How does a binder grip a surface where oily side chains lie among charged ones? This site on a Nudix hydrolase domain-containing protein from Sphingomonadales sets a hydrophobic loop beside acidic residues and arginines. Covering nonpolar surface is generally favorable, but polar groups that lose their water need new partners.

The target sequence: MTISTLHPKTGEPLPPAIPAATLIIYRDAPHGHQSELLMVVRAQSMAFAGGAAVFPGGKVDDADVDFASHIIKQQSLILPTDEIAARLAAIRETLEETGLALGIVGAHDPHQVAEARAMAHEAISFADICAKMRWQPDILSLTPWARWRPPLLEKRVFDTRFYLINAGNVPMEAKVDATENKSLFWGSAEQALHMADKGEIKVIFPTRRNLERLAQFDVFDAANAHALDHPVEMVMTYIDERADGKWLCIPDGHGYPVTEEHLSSAMRG

The starting binder, a nanobody: QLQLVESGGGLVQAGGSMRLSCAASRNIIDYAMGWHRQAPGKQRELVAKIDDISIYYADSVKGRFTISRDNTKNTVYLQMNSLKVEDTAVYYCAAGTEQSNKIYWGQGTQVTVSS

Modelled complex:
Amino acid sequence: MTISTLHPKTGEPLPPAIPAATLIIYRDAPHGHQSELLMVVRAQSMAFAGGAAVFPGGKVDDADVDFASHIIKQQSLILPTDEIAARLAAIRETLEETGLALGIVGAHDPHQVAEARAMAHEAISFADICAKMRWQPDILSLTPWARWRPPLLEKRVFDTRFYLINAGNVPMEAKVDATENKSLFWGSAEQALHMADKGEIKVIFPTRRNLERLAQFDVFDAANAHALDHPVEMVMTYIDERADGKWLCIPDGHGYPVTEEHLSSAMRG
Amino acid sequence: QLQLVESGGGLVQAGGSMRLSCAASRNIIDYAMGWHRQAPGKQRELVAKIDDISIYYADSVKGRFTISRDNTKNTVYLQMNSLKVEDTAVYYCAAGTEQSNKIYWGQGTQVTVSS
Repeated sequence: MTISTLHPKTGEPLPPAIPAATLIIYRDAPHGHQSELLMVVRAQSMAFAGGAAVFPGGKVDDADVDFASHIIKQQSLILPTDEIAARLAAIRETLEETGLALGIVGAHDPHQVAEARAMAHEAISFADICAKMRWQPDILSLTPWARWRPPLLEKRVFDTRFYLINAGNVPMEAKVDATENKSLFWGSAEQALHMADKGEIKVIFPTRRNLERLAQFDVFDAANAHALDHPVEMVMTYIDERADGKWLCIPDGHGYPVTEEHLSSAMRG
Repeated sequence: QLQLVESGGGLVQAGGSMRLSCAASRNIIDYAMGWHRQAPGKQRELVAKIDDISIYYADSVKGRFTISRDNTKNTVYLQMNSLKVEDTAVYYCAAGTEQSNKIYWGQGTQVTVSS
């Protein structure tokens, strides 16, 4: 599925993009004062270089849009339909990739959650899973954080929405599926950036910019308050040619403390 | 801050038609826009919603009501045909955006359908 949107400054139609959703998950730190973020990393056993680390997420499916139409009726939501679909995709992808059932009313039984994850891996729709489990997605529990889009017309481009959620001190452990070549870790944004600088993980340009922005805050409530002070507008990346080569950039004014990186460095992660 | 002002309400006979307008104080292109109504003693309910990719109608109004918008005038309309006494309510314009979970509301306009 692709969608059409308007340029936030000019009002001109943008080329079609693939909608995607990403969930930035906080938990309370067991021994410290800094909340931790959940990241997904390819298993390092396949390479000597660190695997790429990302937040949980994926494409918005047509079934997510269909489910959004149902949620609108059930909850009388006035939010844009593509926004609701993105929140559903963020919740669904988190369940599939990590086994965490966040942003869902009724999802407290770990056995039920494990069954739901298995159903999702068997291609049963998230709407059908929620119906069977008597679960209700809690769209308003997600806080909008960011929306990112590259500018290029001739390539597949993703329009990615980022959301925050607080998992609190929930005892359920995130686990990768045994058949997947991934691992999970909890850590502060500062710890993730340090691991990236040491080459223990790779962090692509959008993830690094978001970790740098998140590193300004020690706890969920501070990051959440910052998100509410920075209404989400589309961040369009662009390339700037300089004497020392090409730089990948984003505009100022979206709450990002670092807005650029040399293209050769951005590709390495 | 987005401000919404409704107009067009009043008294109409059952079977009649009425058009509500909602003027927004700024550009509405990135908003989901809609109409809610609240009859006496009832909860406010979503009647119709329009955004970039879909239009929604409550089952009670499908085929009788039409929502539309004019982005150049920052205005949303609700055309109400074949009005019934049970459509009597205060009608509120509403707007939602992906910026936050905040919903902007108008002050409301009374629609009274007499038999």

All structures and outcomes here are computed, not measured. Numbering runs sequentially along each chain and follows no antibody scheme.

At the start, the binder's CDR2 loop hydrogen-bonds to target T81 through K49, D51 and S54. Binder A32, H36 and I103 cover the target's hydrophobic stretch from I78 to P80, while CDR3 reaches the target's arginines. This design is our first lead.

Round 1 tests T97V in CDR3, and the prediction is a gain in affinity. Valine keeps threonine's branched shape but trades its hydroxyl for a methyl. Either residue only grazes target L79 and P80, so direct contacts do not explain the gain. Nearby, binder Q99 leaves target P231, settles against target R161 and gains a backbone hydrogen bond to target E83, which suggests a shift in the loop. T97V is carried forward.

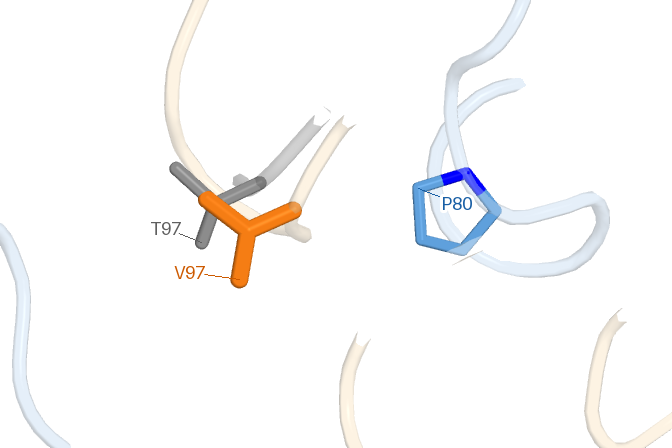
T97V beside target P80, with the old side chain gray, the new one orange and the target blue. Throughout, dashed lines are the polar contacts of just the one model drawn; the description keeps to bonds found in a majority of the models.

Round 2 makes N101Y, and the variant is expected to associate far less readily than the current lead. This CDR3 asparagine hydrogen-bonds to target R87 and to the backbone of target L140 and L142. With tyrosine, no reliable binding arrangement emerges. A bulky ring probably cannot replace a compact amide that both donates and accepts hydrogen bonds. N101 stays.

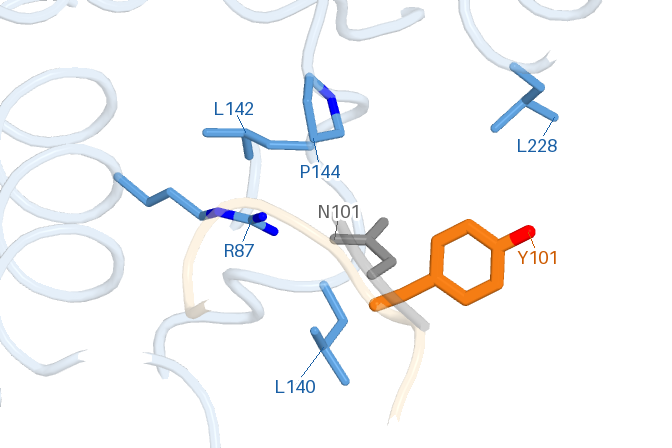
N101Y laid onto the earlier design's pose, near target R87, L140 and L142.

In round 3, A94F/N101M is a far weaker predicted binder than the current lead. Binder A94 only skirts target I78, and the variant cannot be placed with confidence. Methionine lacks the amide of N101, while phenylalanine may crowd position 94. Either edit could be responsible, and both are dropped.

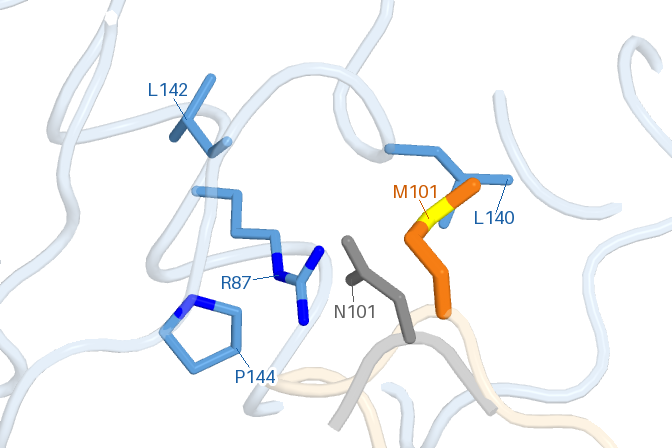
N101M overlaid on the earlier design's pose, with target R87, L140, L142 and P144.

Round 4 pairs A95F/Q99N, for a large computed gain in affinity. Shortening binder residue 99 by one carbon exchanges contacts with target R161 and Y163 for a hydrogen bond to target R147, while keeping those with target E83 and V232. Binder residue 95 only brushes target I78 before and after. The shorter amide may fit better, but the two effects cannot be separated. Both edits join T97V in the current lead.

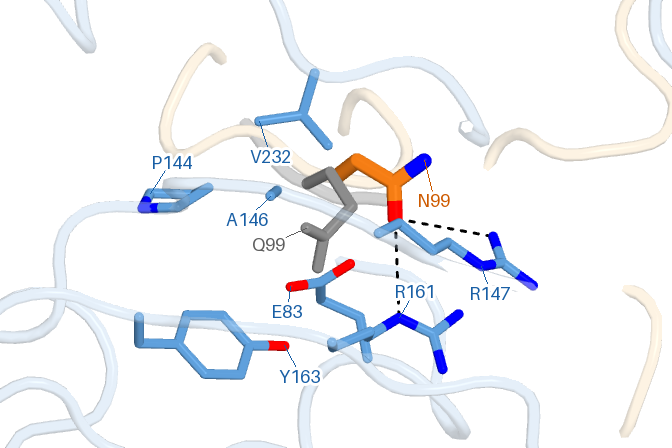
Q99N among target E83, R147, R161, Y163 and V232.

Round 5 makes E98Y, which is modelled to associate about as readily as the current lead. Glutamate's salt bridge with target R147 gives way to packing against target E83, R147 and V232. The tyrosine also hydrogen-bonds to the backbone of target V232 and, through its own backbone, to target R87. Elsewhere, binder D30 gains polar partners, but binder A32 and H36 lose contacts with the hydrophobic loop. Gains and losses appear to cancel, and the lead is unchanged.

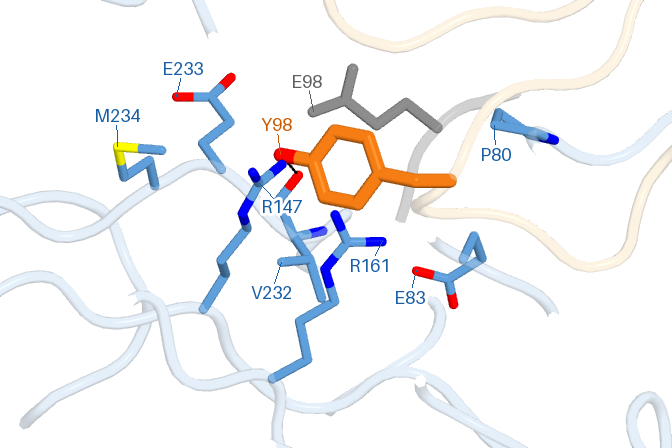
E98Y with target E83, R147, R161 and V232.

In round 6, the CDR2 variant K49D/Y56I is predicted to be a much weaker binder. Binder K49 lies along target I72 and I78 and hydrogen-bonds to target T81 and the L79 backbone, while binder Y56 rests on target I72 and K73. The variant has no dependable pose. Aspartate offers neither lysine's reach nor its donor group, a plausible cause, though the edit is not tested alone. Neither is kept.

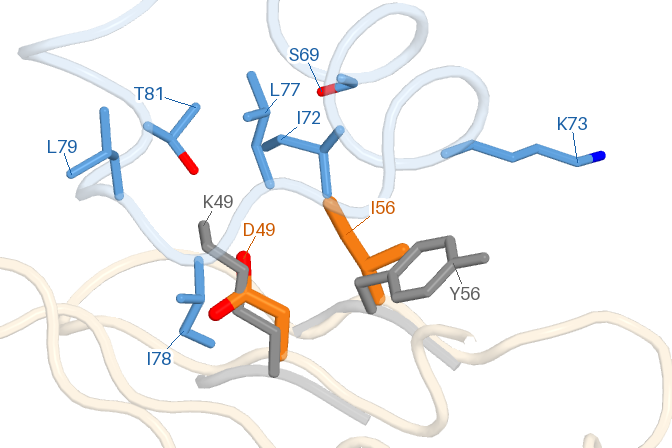
K49D/Y56I placed on the earlier design's pose, beside target I72, K73, I78, L79 and T81.

Round 7 combines A94V/E98R/N99W, with essentially no change in predicted affinity. Valine meets target I78 as alanine does. Reversing the charge at binder position 98 moves its salt bridge from target R147 to D82, but brings positive charge near target R147 and R161. Tryptophan lies against target R147 and V232, giving up asparagine's hydrogen bonds. This mixed patch seems to offer either charge a partner. The current lead stands.

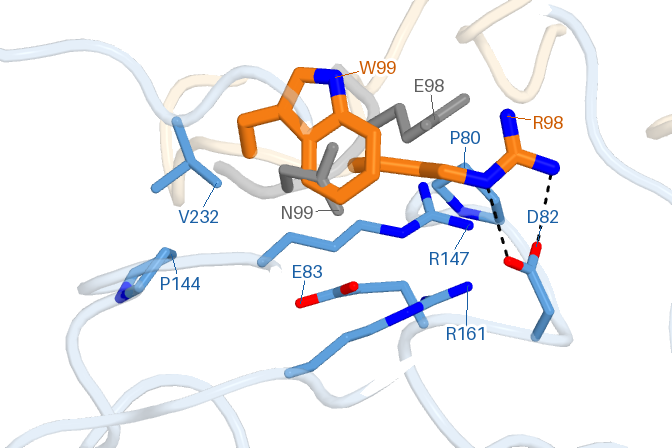
E98R/N99W near target D82, E83, R147, R161 and V232.

Round 8 makes F95Y/V97T/E98Y, a variant expected to associate more readily than the current lead. Binder residues 95 and 97 remain at the fringe of the hydrophobic loop. Binder Y98 repeats its round 5 contacts, while binder N99 gains a hydrogen bond to the target V232 backbone and binder A32 reaches target I78. Since E98Y alone is neutral and T97V helps earlier, the benefit probably depends on the combination. All three edits are adopted, restoring the original T97.

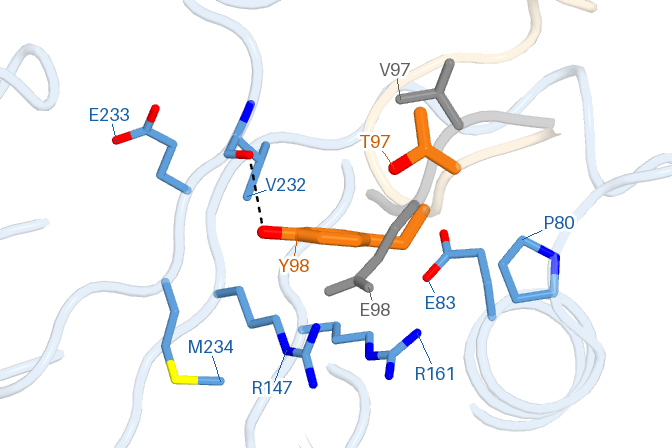
E98Y and V97T with target P80, E83, R147 and V232.

In round 9, Y95D is a far weaker binder by prediction. Both side chains make only glancing contact with target I78, yet binder A32 loses its contact there, and binder Y98 loses its hydrogen bonds to target R87 and V232. A carboxylate near this nonpolar surface may be poorly solvated and unsettle CDR3. Y95 stays.

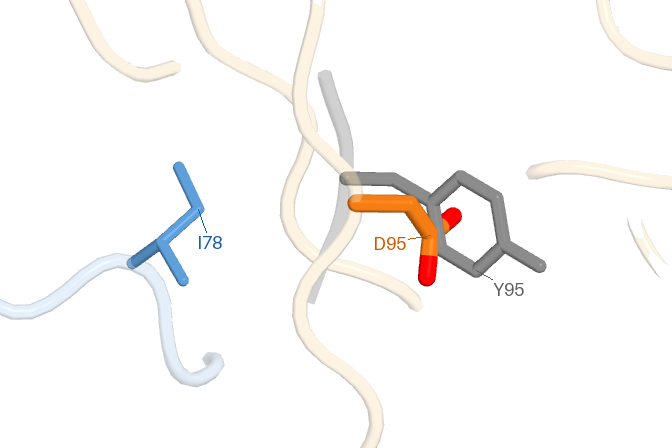
Y95D beside target I78.

Round 10 tests Y56I/Y95I and gives a computed loss in affinity. Binder I56 retains contact with target I72 and K73 and adds S69 on the same helix, while binder I95 remains marginal to target I78. The binder framework gains contacts with target S76, but binder D30, A32 and Y98 each give up an interaction. Those losses may outweigh the gains, although neither edit can be singled out. The lead is retained.

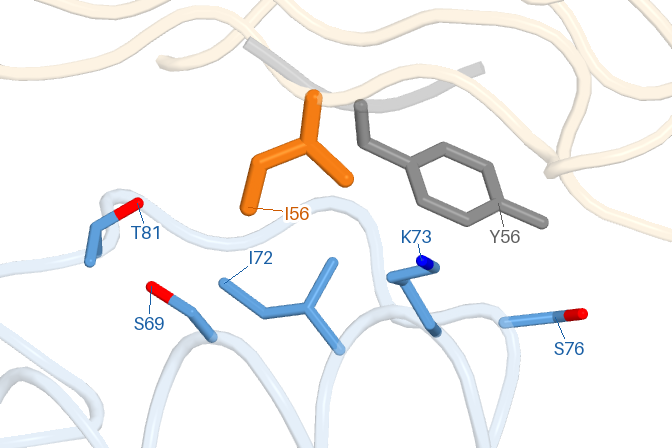
Y56I alongside target S69, I72 and K73.

Round 11 makes S54V/T97I/N99F, modelled to associate less readily than the current lead. Valine touches target T81 but cannot keep serine's hydrogen bond, and isoleucine still only grazes target L79 and P80. Phenylalanine spreads across target E83, P144, R147, R161 and V232, losing the hydrogen bond to the V232 backbone. Binder I29 and D30 also release target L6 and T5. The extra packing apparently fails to repay these losses, and the edits are set aside.

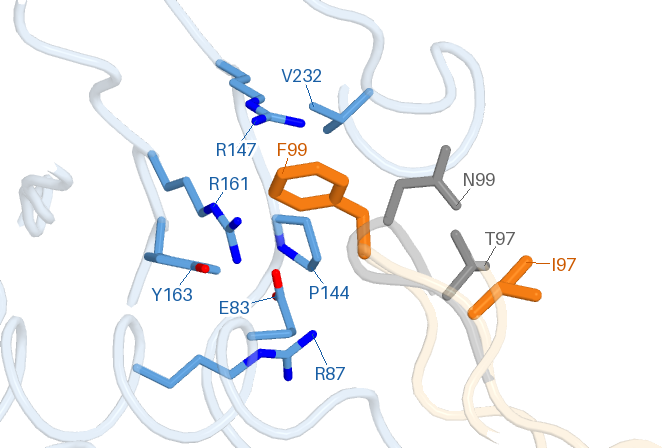
N99F and T97I with target E83, P144, R147, R161 and V232.

In round 12, S54D/Y95A/N99Y is predicted to be about as effective a binder as the current lead. Aspartate keeps the hydrogen bond to target T81 and adds one to target S69. Tyrosine bonds backbone to backbone with target V232, and alanine stays peripheral to target I78. Binder Y98 loses its hydrogen bonds, perhaps offset by the gains in CDR2. A ring at position 95 thus seems dispensable in this combination. The lead does not change.

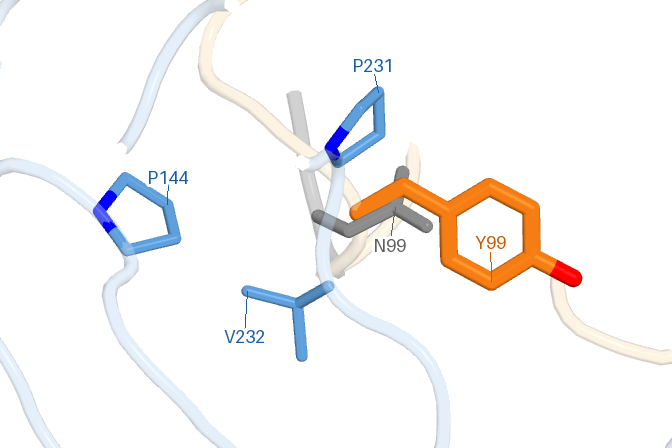
N99Y near target P144, P231 and V232.

Round 13 pairs N27G/Y98V, with a large predicted loss in affinity. In CDR1, glycine gives up asparagine's contact with target L6. Valine sits against target P80 and E83 and keeps the backbone hydrogen bond to target R87, but no longer reaches target R147 or V232. Lost coverage at either site could be the cause, and both edits are discarded.

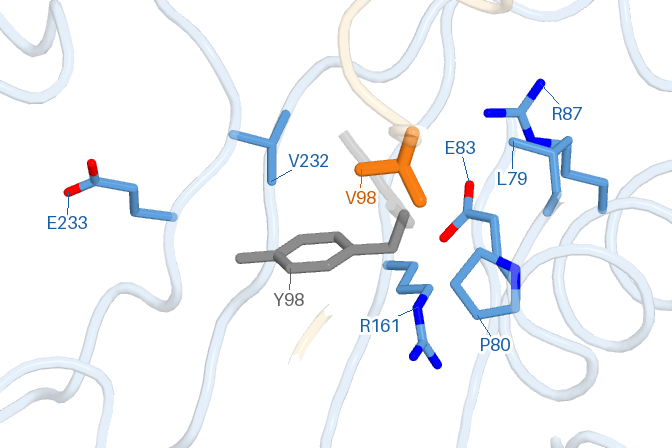
Y98V among target P80, E83, R87 and V232.

Round 14 makes Y98F/S100T, expected to associate about as readily as the current lead. Phenylalanine preserves the packing against target E83, R147 and V232 and the backbone bond to target R87, losing the hydrogen bond to V232. Threonine, like serine, only skims target L79, R87 and P144. The ring at position 98 therefore appears to matter more than its hydroxyl. Neither edit is adopted.

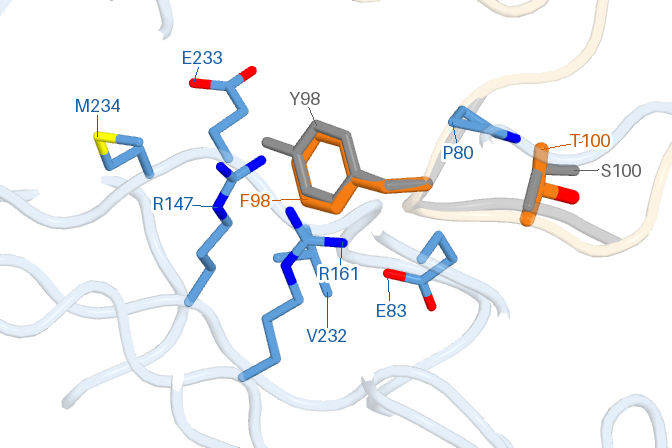
Y98F/S100T with target P80, E83, R147 and V232.

The best design overall comes from round 8 and differs from the start by A95Y/E98Y/Q99N. It is predicted to bind far better than the starting nanobody, with a confidently modelled interface.

Its sequence: QLQLVESGGGLVQAGGSMRLSCAASRNIIDYAMGWHRQAPGKQRELVAKIDDISIYYADSVKGRFTISRDNTKNTVYLQMNSLKVEDTAVYYCAYGTYNSNKIYWGQGTQVTVSS

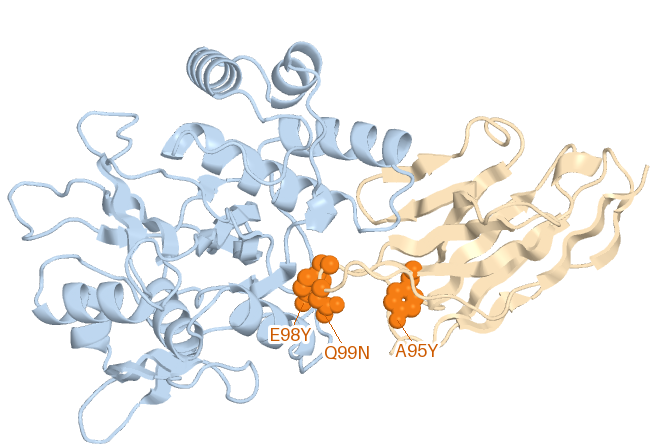
The final complex, with the target pale blue, the binder pale orange and the side chains of A95Y/E98Y/Q99N as orange spheres.

The predictions favor a binder that covers the target's I78 to P80 loop and supplies hydrogen bonds around it. Binder A32, H36, I103 and the long side chain of K49 provide the cover, D51 and a small polar residue at 54 engage target T81, and Y56 rests on the neighboring helix. In CDR1, N27 and I29 meet target L6.

In CDR3, they favor asparagine at 101, bonding to target R87 and nearby backbone, and an aromatic ring at 98 spanning target E83, R147 and V232, though the ring's benefit depends on its neighbors. Asparagine suits position 99, with larger residues tolerated in some combinations, and position 95 is best left uncharged. They argue most directly against tyrosine at 101 and aspartate at 95. Paired edits also counsel caution with methionine at 101, aspartate at 49, and shrinking positions 27 and 98 together.